The target was a PIN domain-containing protein from Methanomicrobia.

Target sequence: MIYRRRKGMIIFDASSIIYLLREAYFPRAFGISKKHGYDLAITEKVYDELEKNPETFNLLNSCKDFLVIHNVDEQCISRISKRYPWLHEGEISVLCACMEKEKSGENYKCIINEIAEQLSSRFGIKANGTIDLLLGQRE

The binding site spanned helices, strands and neighbouring loops, with a largely hydrophobic surface bordered by charged and polar side chains. The binder was a 64-residue minibinder with two helices joined by a loop.

Starting sequence: PSPRFRRALAFVLSFLRQFRTAALNAADDEEDEGLSEAAKRARKEASFNEFADEMLTDFVRVNQ

Folding the sequences together gives this model.
Amino acid sequence: MIYRRRKGMIIFDASSIIYLLREAYFPRAFGISKKHGYDLAITEKVYDELEKNPETFNLLNSCKDFLVIHNVDEQCISRISKRYPWLHEGEISVLCACMEKEKSGENYKCIINEIAEQLSSRFGIKANGTIDLLLGQRE
Amino acid sequence: PSPRFRRALAFVLSFLRQFRTAALNAADDEEDEGLSEAAKRARKEASFNEFADEMLTDFVRVNQ
């Protein structure tokens, strides 16, 4: 019997996953994480955003066998977009995915830009800003 | 080591710190049935350390 046990999911916005792939040159992080029971994910909306630029889309190819693309709840996106019309859809979709994980009690961590992170407490989610991660401070 | 490598390493270390929190909060393994809570936590820490060691070893090898 093959047993598969997931330990948790780490959900990225566009800037965070691109930093890992391009600036840190570490697409192998995805396969190593999967081997150890961690899913690394972006949302469908973040994927669509990155697909529009050939450079970023080519970076995704280096990890696509292990990258999870999380479905989005369009009703959640619509609701948050209405209240916060200045937020980009990619950011809203990550917040919505994290809210879904929080409600379900699934183990997750969220890495998003500072603007969306400042709003994360209003949504009751666990998030870290990309700049905090780059400085090696705060979890 | 270059400034770029130092920044990338710092990012990877911070990245692993996020996984540590998730690892310690993960659901118990069925193999842990009957273990004390301290033993279960020690197993989660050991599993994370194995993961972190593989990540850092591979990162350094590829980037140096």

In the starting design, helix 1 lay against target residues including Ile10, Phe12, Leu20 and Tyr38. Helix 2 met the target's Phe26, Arg28, Ile32, Lys35 and His36, and the loop reached its Arg5 and Lys7.

All structures, and all verdicts on whether binding rose, fell or held, were computed rather than measured. Each variant was compared with the working design, meaning the best design up to that point.

## Variant 1: F48K

With F48K engineered into helix 2, the binder was predicted to be a far looser partner. Phe48 had only grazed the target's Tyr38, and Lys48 made no lasting contact, yet the binder shifted and the contacts of helix 1 rearranged. The phenylalanine may have supported the binder's own fold, a job for which a charged side chain is poorly suited. The starting design was kept.

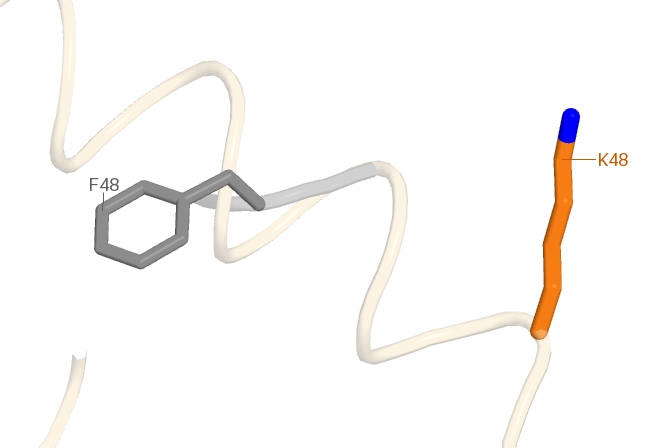
F48K with the old binder laid onto the new pose, the old side chain gray and the new one orange; target residues, blue in other close-ups, are too distant to be drawn. Each close-up shows one of several predicted models, with close polar atoms joined by dashes; some don't hold up in repeat predictions, and the text doesn't count them.

## Variant 2: F51N

F51N in helix 2 was expected to lower affinity sharply. Phe51 had nestled among the target's Ile32, Ser33, His36 and Tyr38, whereas the variant could not be placed reliably on the target. A small polar amide probably could not replace the ring's broad nonpolar surface, and Phe51 stayed.

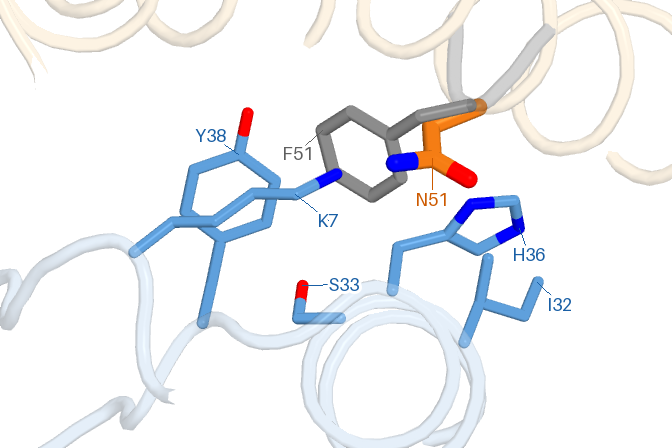
F51N laid onto the earlier design's pose, with target residues Lys7, Ile32, Ser33, His36 and Tyr38.

## Variant 3: R61Q

The predicted effect of R61Q was that binding became neither stronger nor weaker. Arg61, near the end of helix 2, had sat close to the target's similarly charged Arg28, while Gln61 made no consistent contact. Any repulsion was perhaps already softened by solvent, leaving little to gain. The substitution was not carried forward.

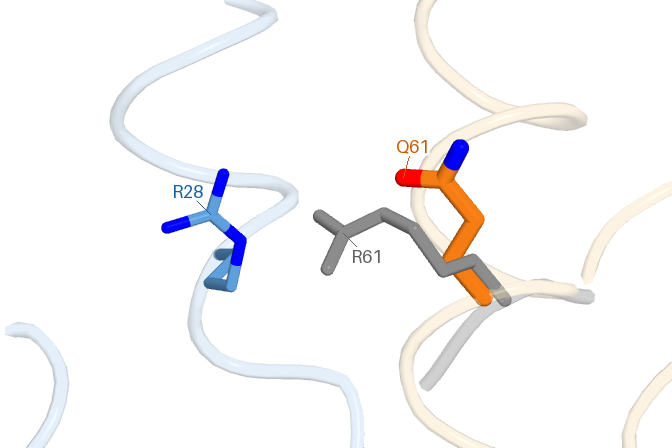
R61Q beside the target's Arg28.

## Variant 4: E54M

Once E54M was introduced, the binder was modelled as a much looser partner. Glu54 in helix 2 had rested against the target's Ile32 and Lys35, forming a salt bridge with that lysine and a hydrogen bond to the target's His36. No dependable pose emerged with methionine, plausibly because its uncharged side chain could not reproduce those polar bonds. Glu54 was retained.

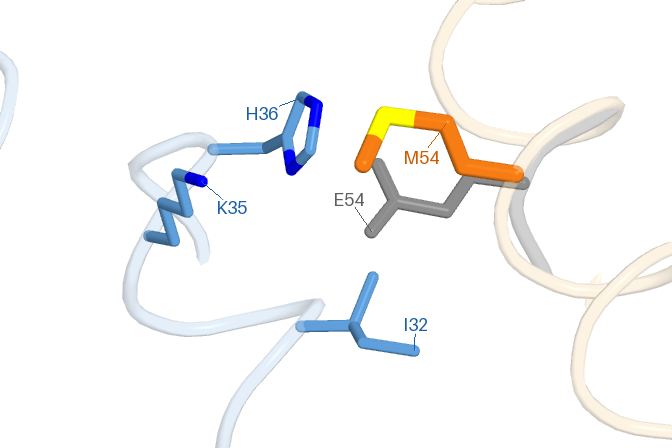
E54M with target residues Ile32, Lys35 and His36.

## Variant 5: D58E

D58E in helix 2 was expected to raise affinity for the target. Like Asp58, Glu58 lay against the target's Arg28 and Ile32 and formed a salt bridge with the arginine, but it also reached the target's Phe26. The extra methylene apparently added packing while preserving the charge pair. Elsewhere, binder Asn63 gained a hydrogen bond to the backbone of target Ala24, and binder Gln18 lost touch with target Leu133. This variant became the working design.

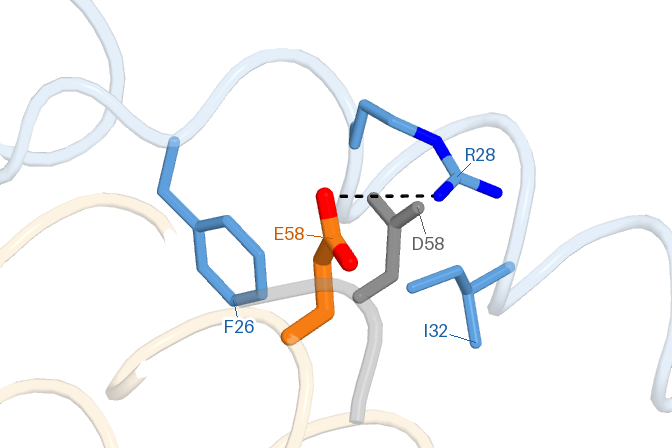
D58E with target residues Phe26, Arg28 and Ile32.

## Variant 6: V12L

The computed effect of V12L was weaker binding. Both valine and leucine at this helix 1 position leaned on the target's Phe26. Binder Val62 now touched that ring too, but binder Asn63 lost its hydrogen bond to target Ala24. The longer side chain may have disturbed how the end of helix 2 settled, and Val12 was kept.

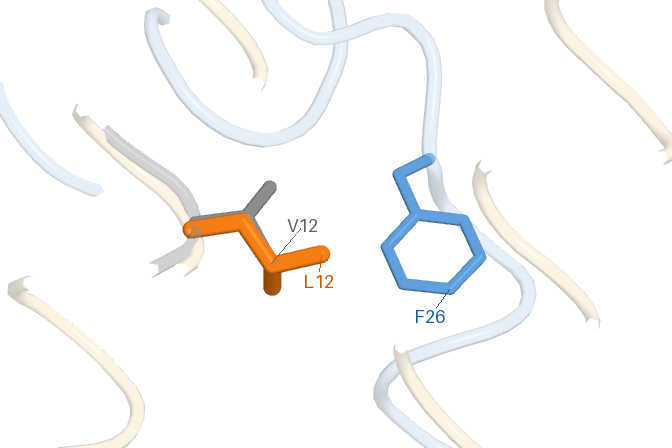
V12L beside the target's Phe26, with the old binder laid onto the new pose.

## Variant 7: E54L

With E54L built in, the binder was predicted to hold the target far more loosely. Leu54 still touched the target's Ile32, but the bonds to its Lys35 and His36 disappeared and the binder moved. As with methionine, hydrophobic bulk seemed a poor exchange for glutamate's polar interactions. The working design stood.

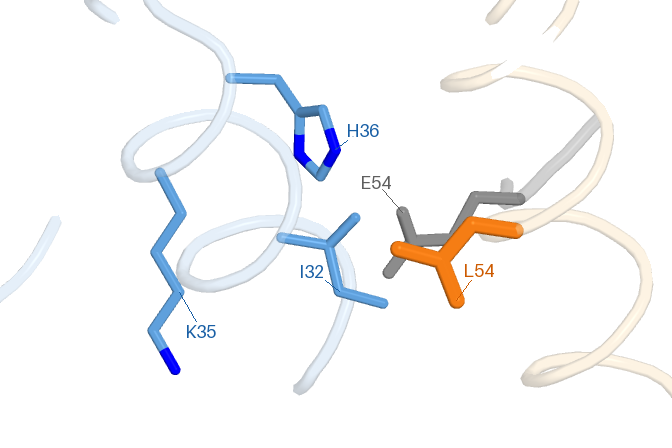
E54L with target residues Ile32, Lys35 and His36.

## Variant 8: F15L

F15L in helix 1 was expected to increase affinity. Phe15 had contacted the target's Phe12, Leu20 and Ile111, and Leu15 kept Phe12 and Leu20 while giving up Ile111. Binder Glu50 gained a salt bridge to the target's Arg4, while binder Phe19 parted from target Ser33. A smaller hydrophobic side chain may have let the binder seat more comfortably, although the local contacts alone did not explain the gain. F15L joined D58E in the working design.

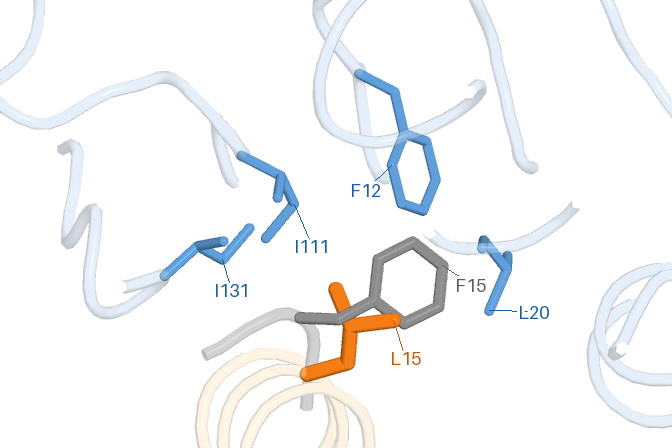
F15L among target residues Phe12, Leu20, Ile111 and Ile131.

## Variant 9: Q18S

The modelled effect of Q18S was that binding stayed about the same. Gln18 in helix 1 had hydrogen-bonded to the target's Lys109 and lain against its Lys109, Ile111 and Asn128. Ser18 still touched that lysine and hydrogen-bonded to the asparagine instead, so one polar arrangement seemed to compensate for the other. Gln18 remained.

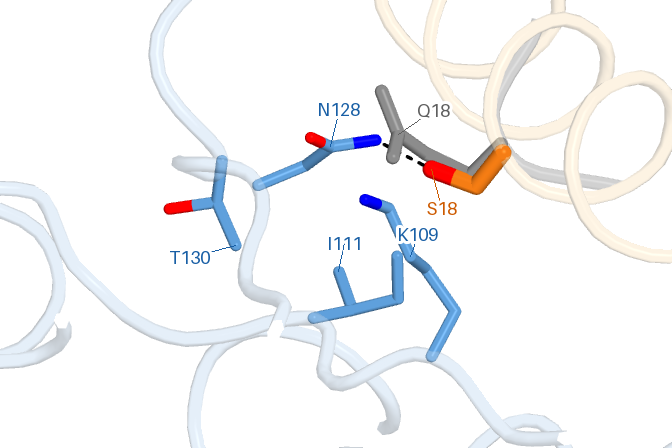
Q18S with target residues Lys109, Ile111, Asn128 and Thr130.

## Variant 10: R4M

Carrying R4M in helix 1, the binder was predicted to be an essentially unchanged partner. Its Arg4 had formed a salt bridge with the target's Glu23 and hydrogen bonds to that residue's backbone and to target Tyr25. Met4 merely brushed the glutamate, and the bridge from binder Glu50 to the target's own Arg4 also vanished. Such bonds may have been worth little where water could compete for them. The substitution was set aside.

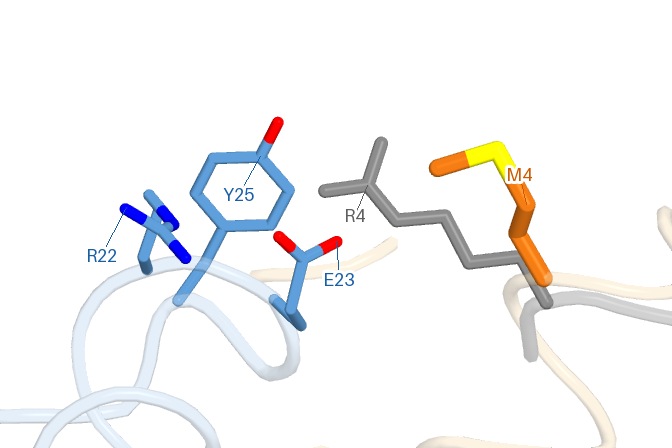
R4M with target residues Arg22, Glu23 and Tyr25.

## Variant 11: E54H

E54H was expected to reduce affinity greatly. His54 preserved both the contact with the target's Ile32 and the hydrogen bond to its His36, but lacked the salt bridge to its Lys35. Binder Glu50 also lost its bridge to target Arg4. Since methionine, leucine and histidine all removed the negative charge and all fared badly, pairing with the lysine was probably Glu54's key contribution. Glutamate stayed in place.

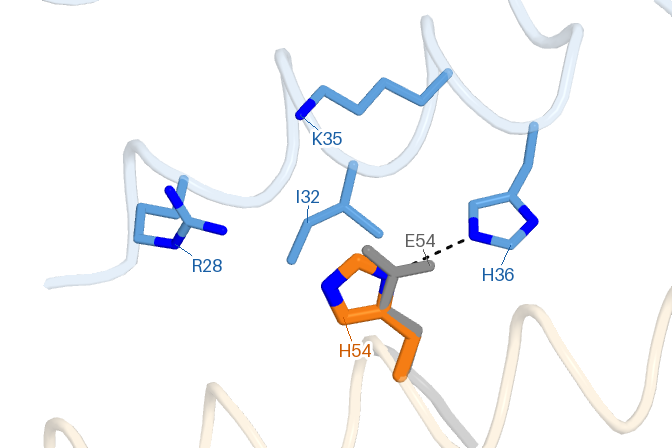
E54H with target residues Arg28, Ile32, Lys35 and His36.

## Variant 12: A27E

The predicted result of A27E was neither stronger nor weaker binding. The backbone of Ala27, in the binder's loop, had hydrogen-bonded to the target's Arg5. Glu27 found no stable partner despite that nearby positive charge, suggesting that this position contributed little. The working design kept alanine.

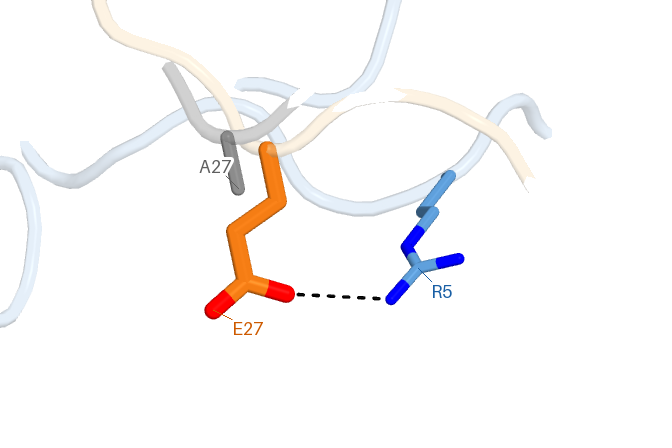
A27E beside the target's Arg5.

## Variant 13: E50P

With E50P engineered into helix 2, the binder was computed to be a far looser partner. Glu50 had bridged to the target's Arg4 and rested on its His36, whereas Pro50 scarcely reached the histidine and the binder adopted a different pose. That bridge had vanished in R4M without evident cost, so the likelier cause was distortion of the helix by proline, which lacks a backbone amide hydrogen. Glu50 was retained.

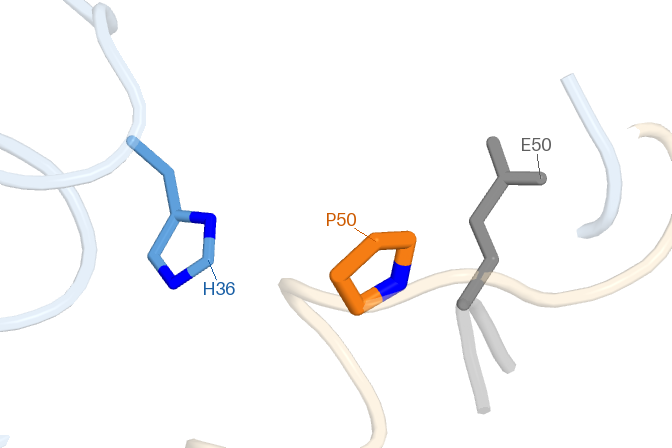
E50P beside the target's His36, with the old binder laid onto the new pose.

## Variant 14: A23W

A23W in helix 1 was expected to lower affinity. Ala23 had made only glancing contact with the target's Tyr38, while Trp23 pressed against its Lys7, His36 and Tyr38 and added a backbone hydrogen bond with the tyrosine. These richer contacts did not account for the decline, though the bulky indole may have crowded the site. Ala23 stayed.

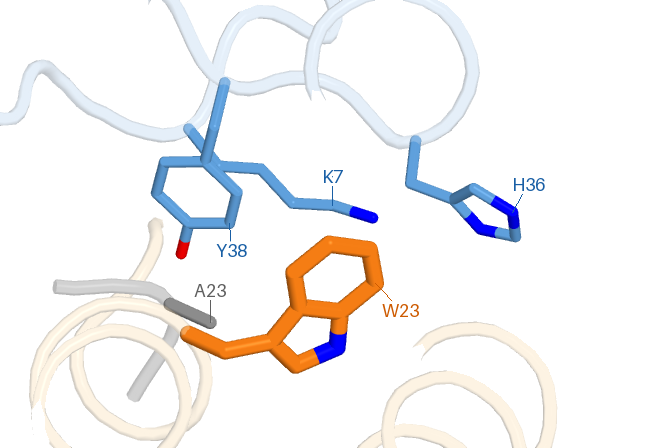
A23W with target residues Lys7, His36 and Tyr38.

## Variant 15: F51N

The computed effect of F51N, now alongside D58E and F15L, was again much weaker binding. Asn51 touched only the target's His36, giving up the ring's contacts with its Ile32, Ser33 and Tyr38, and the binder slid from its position. The same result in both backgrounds supported reading Phe51 as a hydrophobic anchor, and it was kept.

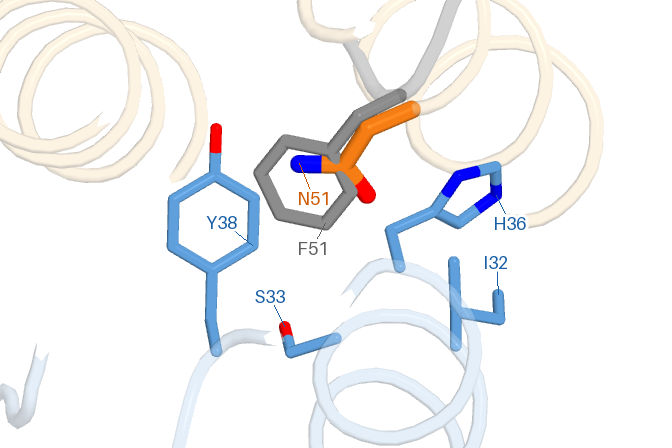
F51N with target residues Ile32, Ser33, His36 and Tyr38.

## Variant 16: A22L

With A22L placed in helix 1, the binder was predicted to be a tighter partner. Ala22 had offered only a backbone hydrogen bond to the target's Asn107. Leu22 kept that bond and settled against the target's Gly8, Met9, Ile10, Tyr38, Asn107, Tyr108 and Lys109, apparently filling a hollow that a methyl group had left open. Binder Leu15 also reached target Ile10, and binder Phe19 regained target Ser33. A22L entered the working design.

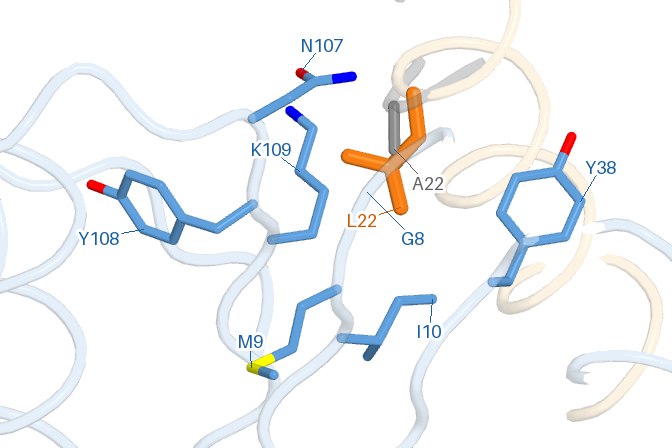
A22L among target residues Gly8, Met9, Ile10, Tyr38, Asn107, Tyr108 and Lys109.

## Variant 17: R6H

R6H was expected to leave affinity roughly intact. Arg6, early in helix 1, had only skimmed the target's Glu139, and His6 made no persistent contact. There seemed to be little interaction to lose, and the substitution was not adopted.

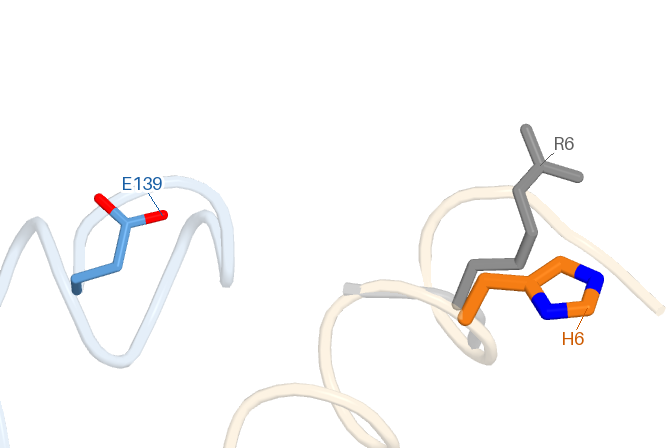
R6H beside the target's Glu139.

## Variant 18: R7Y

The modelled effect of R7Y was little change in binding. Arg7 in helix 1 had lightly touched the target's Tyr19, and Tyr7 did no more than brush that residue and target Leu134. The ring probably sat too far toward the rim to bury much surface. Arg7 remained.

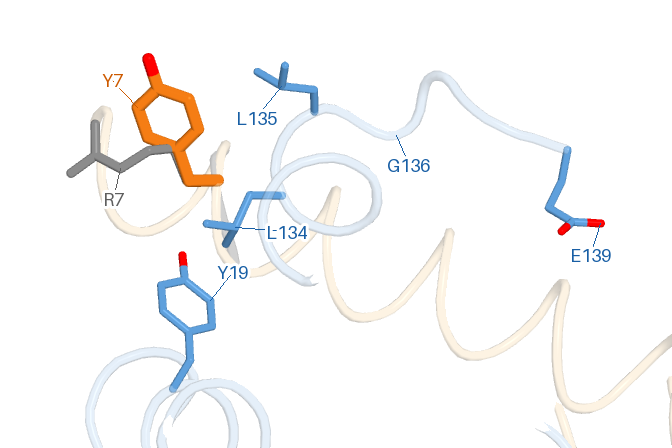
R7Y with target residues Tyr19, Leu134, Leu135, Gly136 and Glu139.

## The resulting design and the target's preferences

The best design overall combined D58E, F15L and A22L. It was predicted to bind far better than the starting design, and its interface was modelled with confidence.

Final sequence: PSPRFRRALAFVLSLLRQFRTLALNAADDEEDEGLSEAAKRARKEASFNEFADEMLTEFVRVNQ

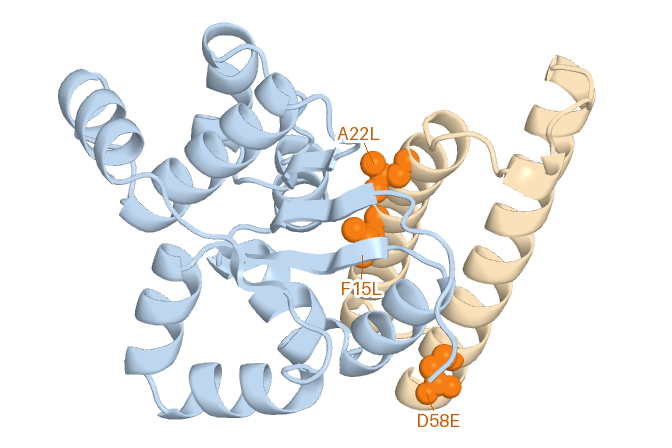
The whole final complex, with the target pale blue, the binder pale orange and the side chains that differ from the start as orange spheres.

Along helix 1, the predictions favored hydrophobic side chains sized to their surroundings. That meant leucine at binder position 15 against the target's Ile10, Phe12 and Leu20, and leucine at 22 beside its Ile10, Tyr38 and Tyr108. Valine at binder position 12 and alanine at 23 did better than the larger residues tried. The binder's Phe11 and Phe19, like its Met55 and Phe59 in helix 2, supplied further nonpolar contact but were never varied.

Along helix 2, the predictions favored phenylalanine at binder position 51, among the target's Ile32, His36 and Tyr38, and acidic side chains facing the target's basic ones. Binder Glu54 paired with target Lys35, and binder Glu58 paired with target Arg28 while reaching target Phe26. The substitutions tried at binder positions 4, 6, 7, 18, 27 and 61 made little difference.

The changes to avoid, as modelled, were removing the binder's negative charge at 54, trading its phenylalanines at 48 or 51 for charged or polar residues, putting proline in the helix at 50, and adding bulk at 12 or 23.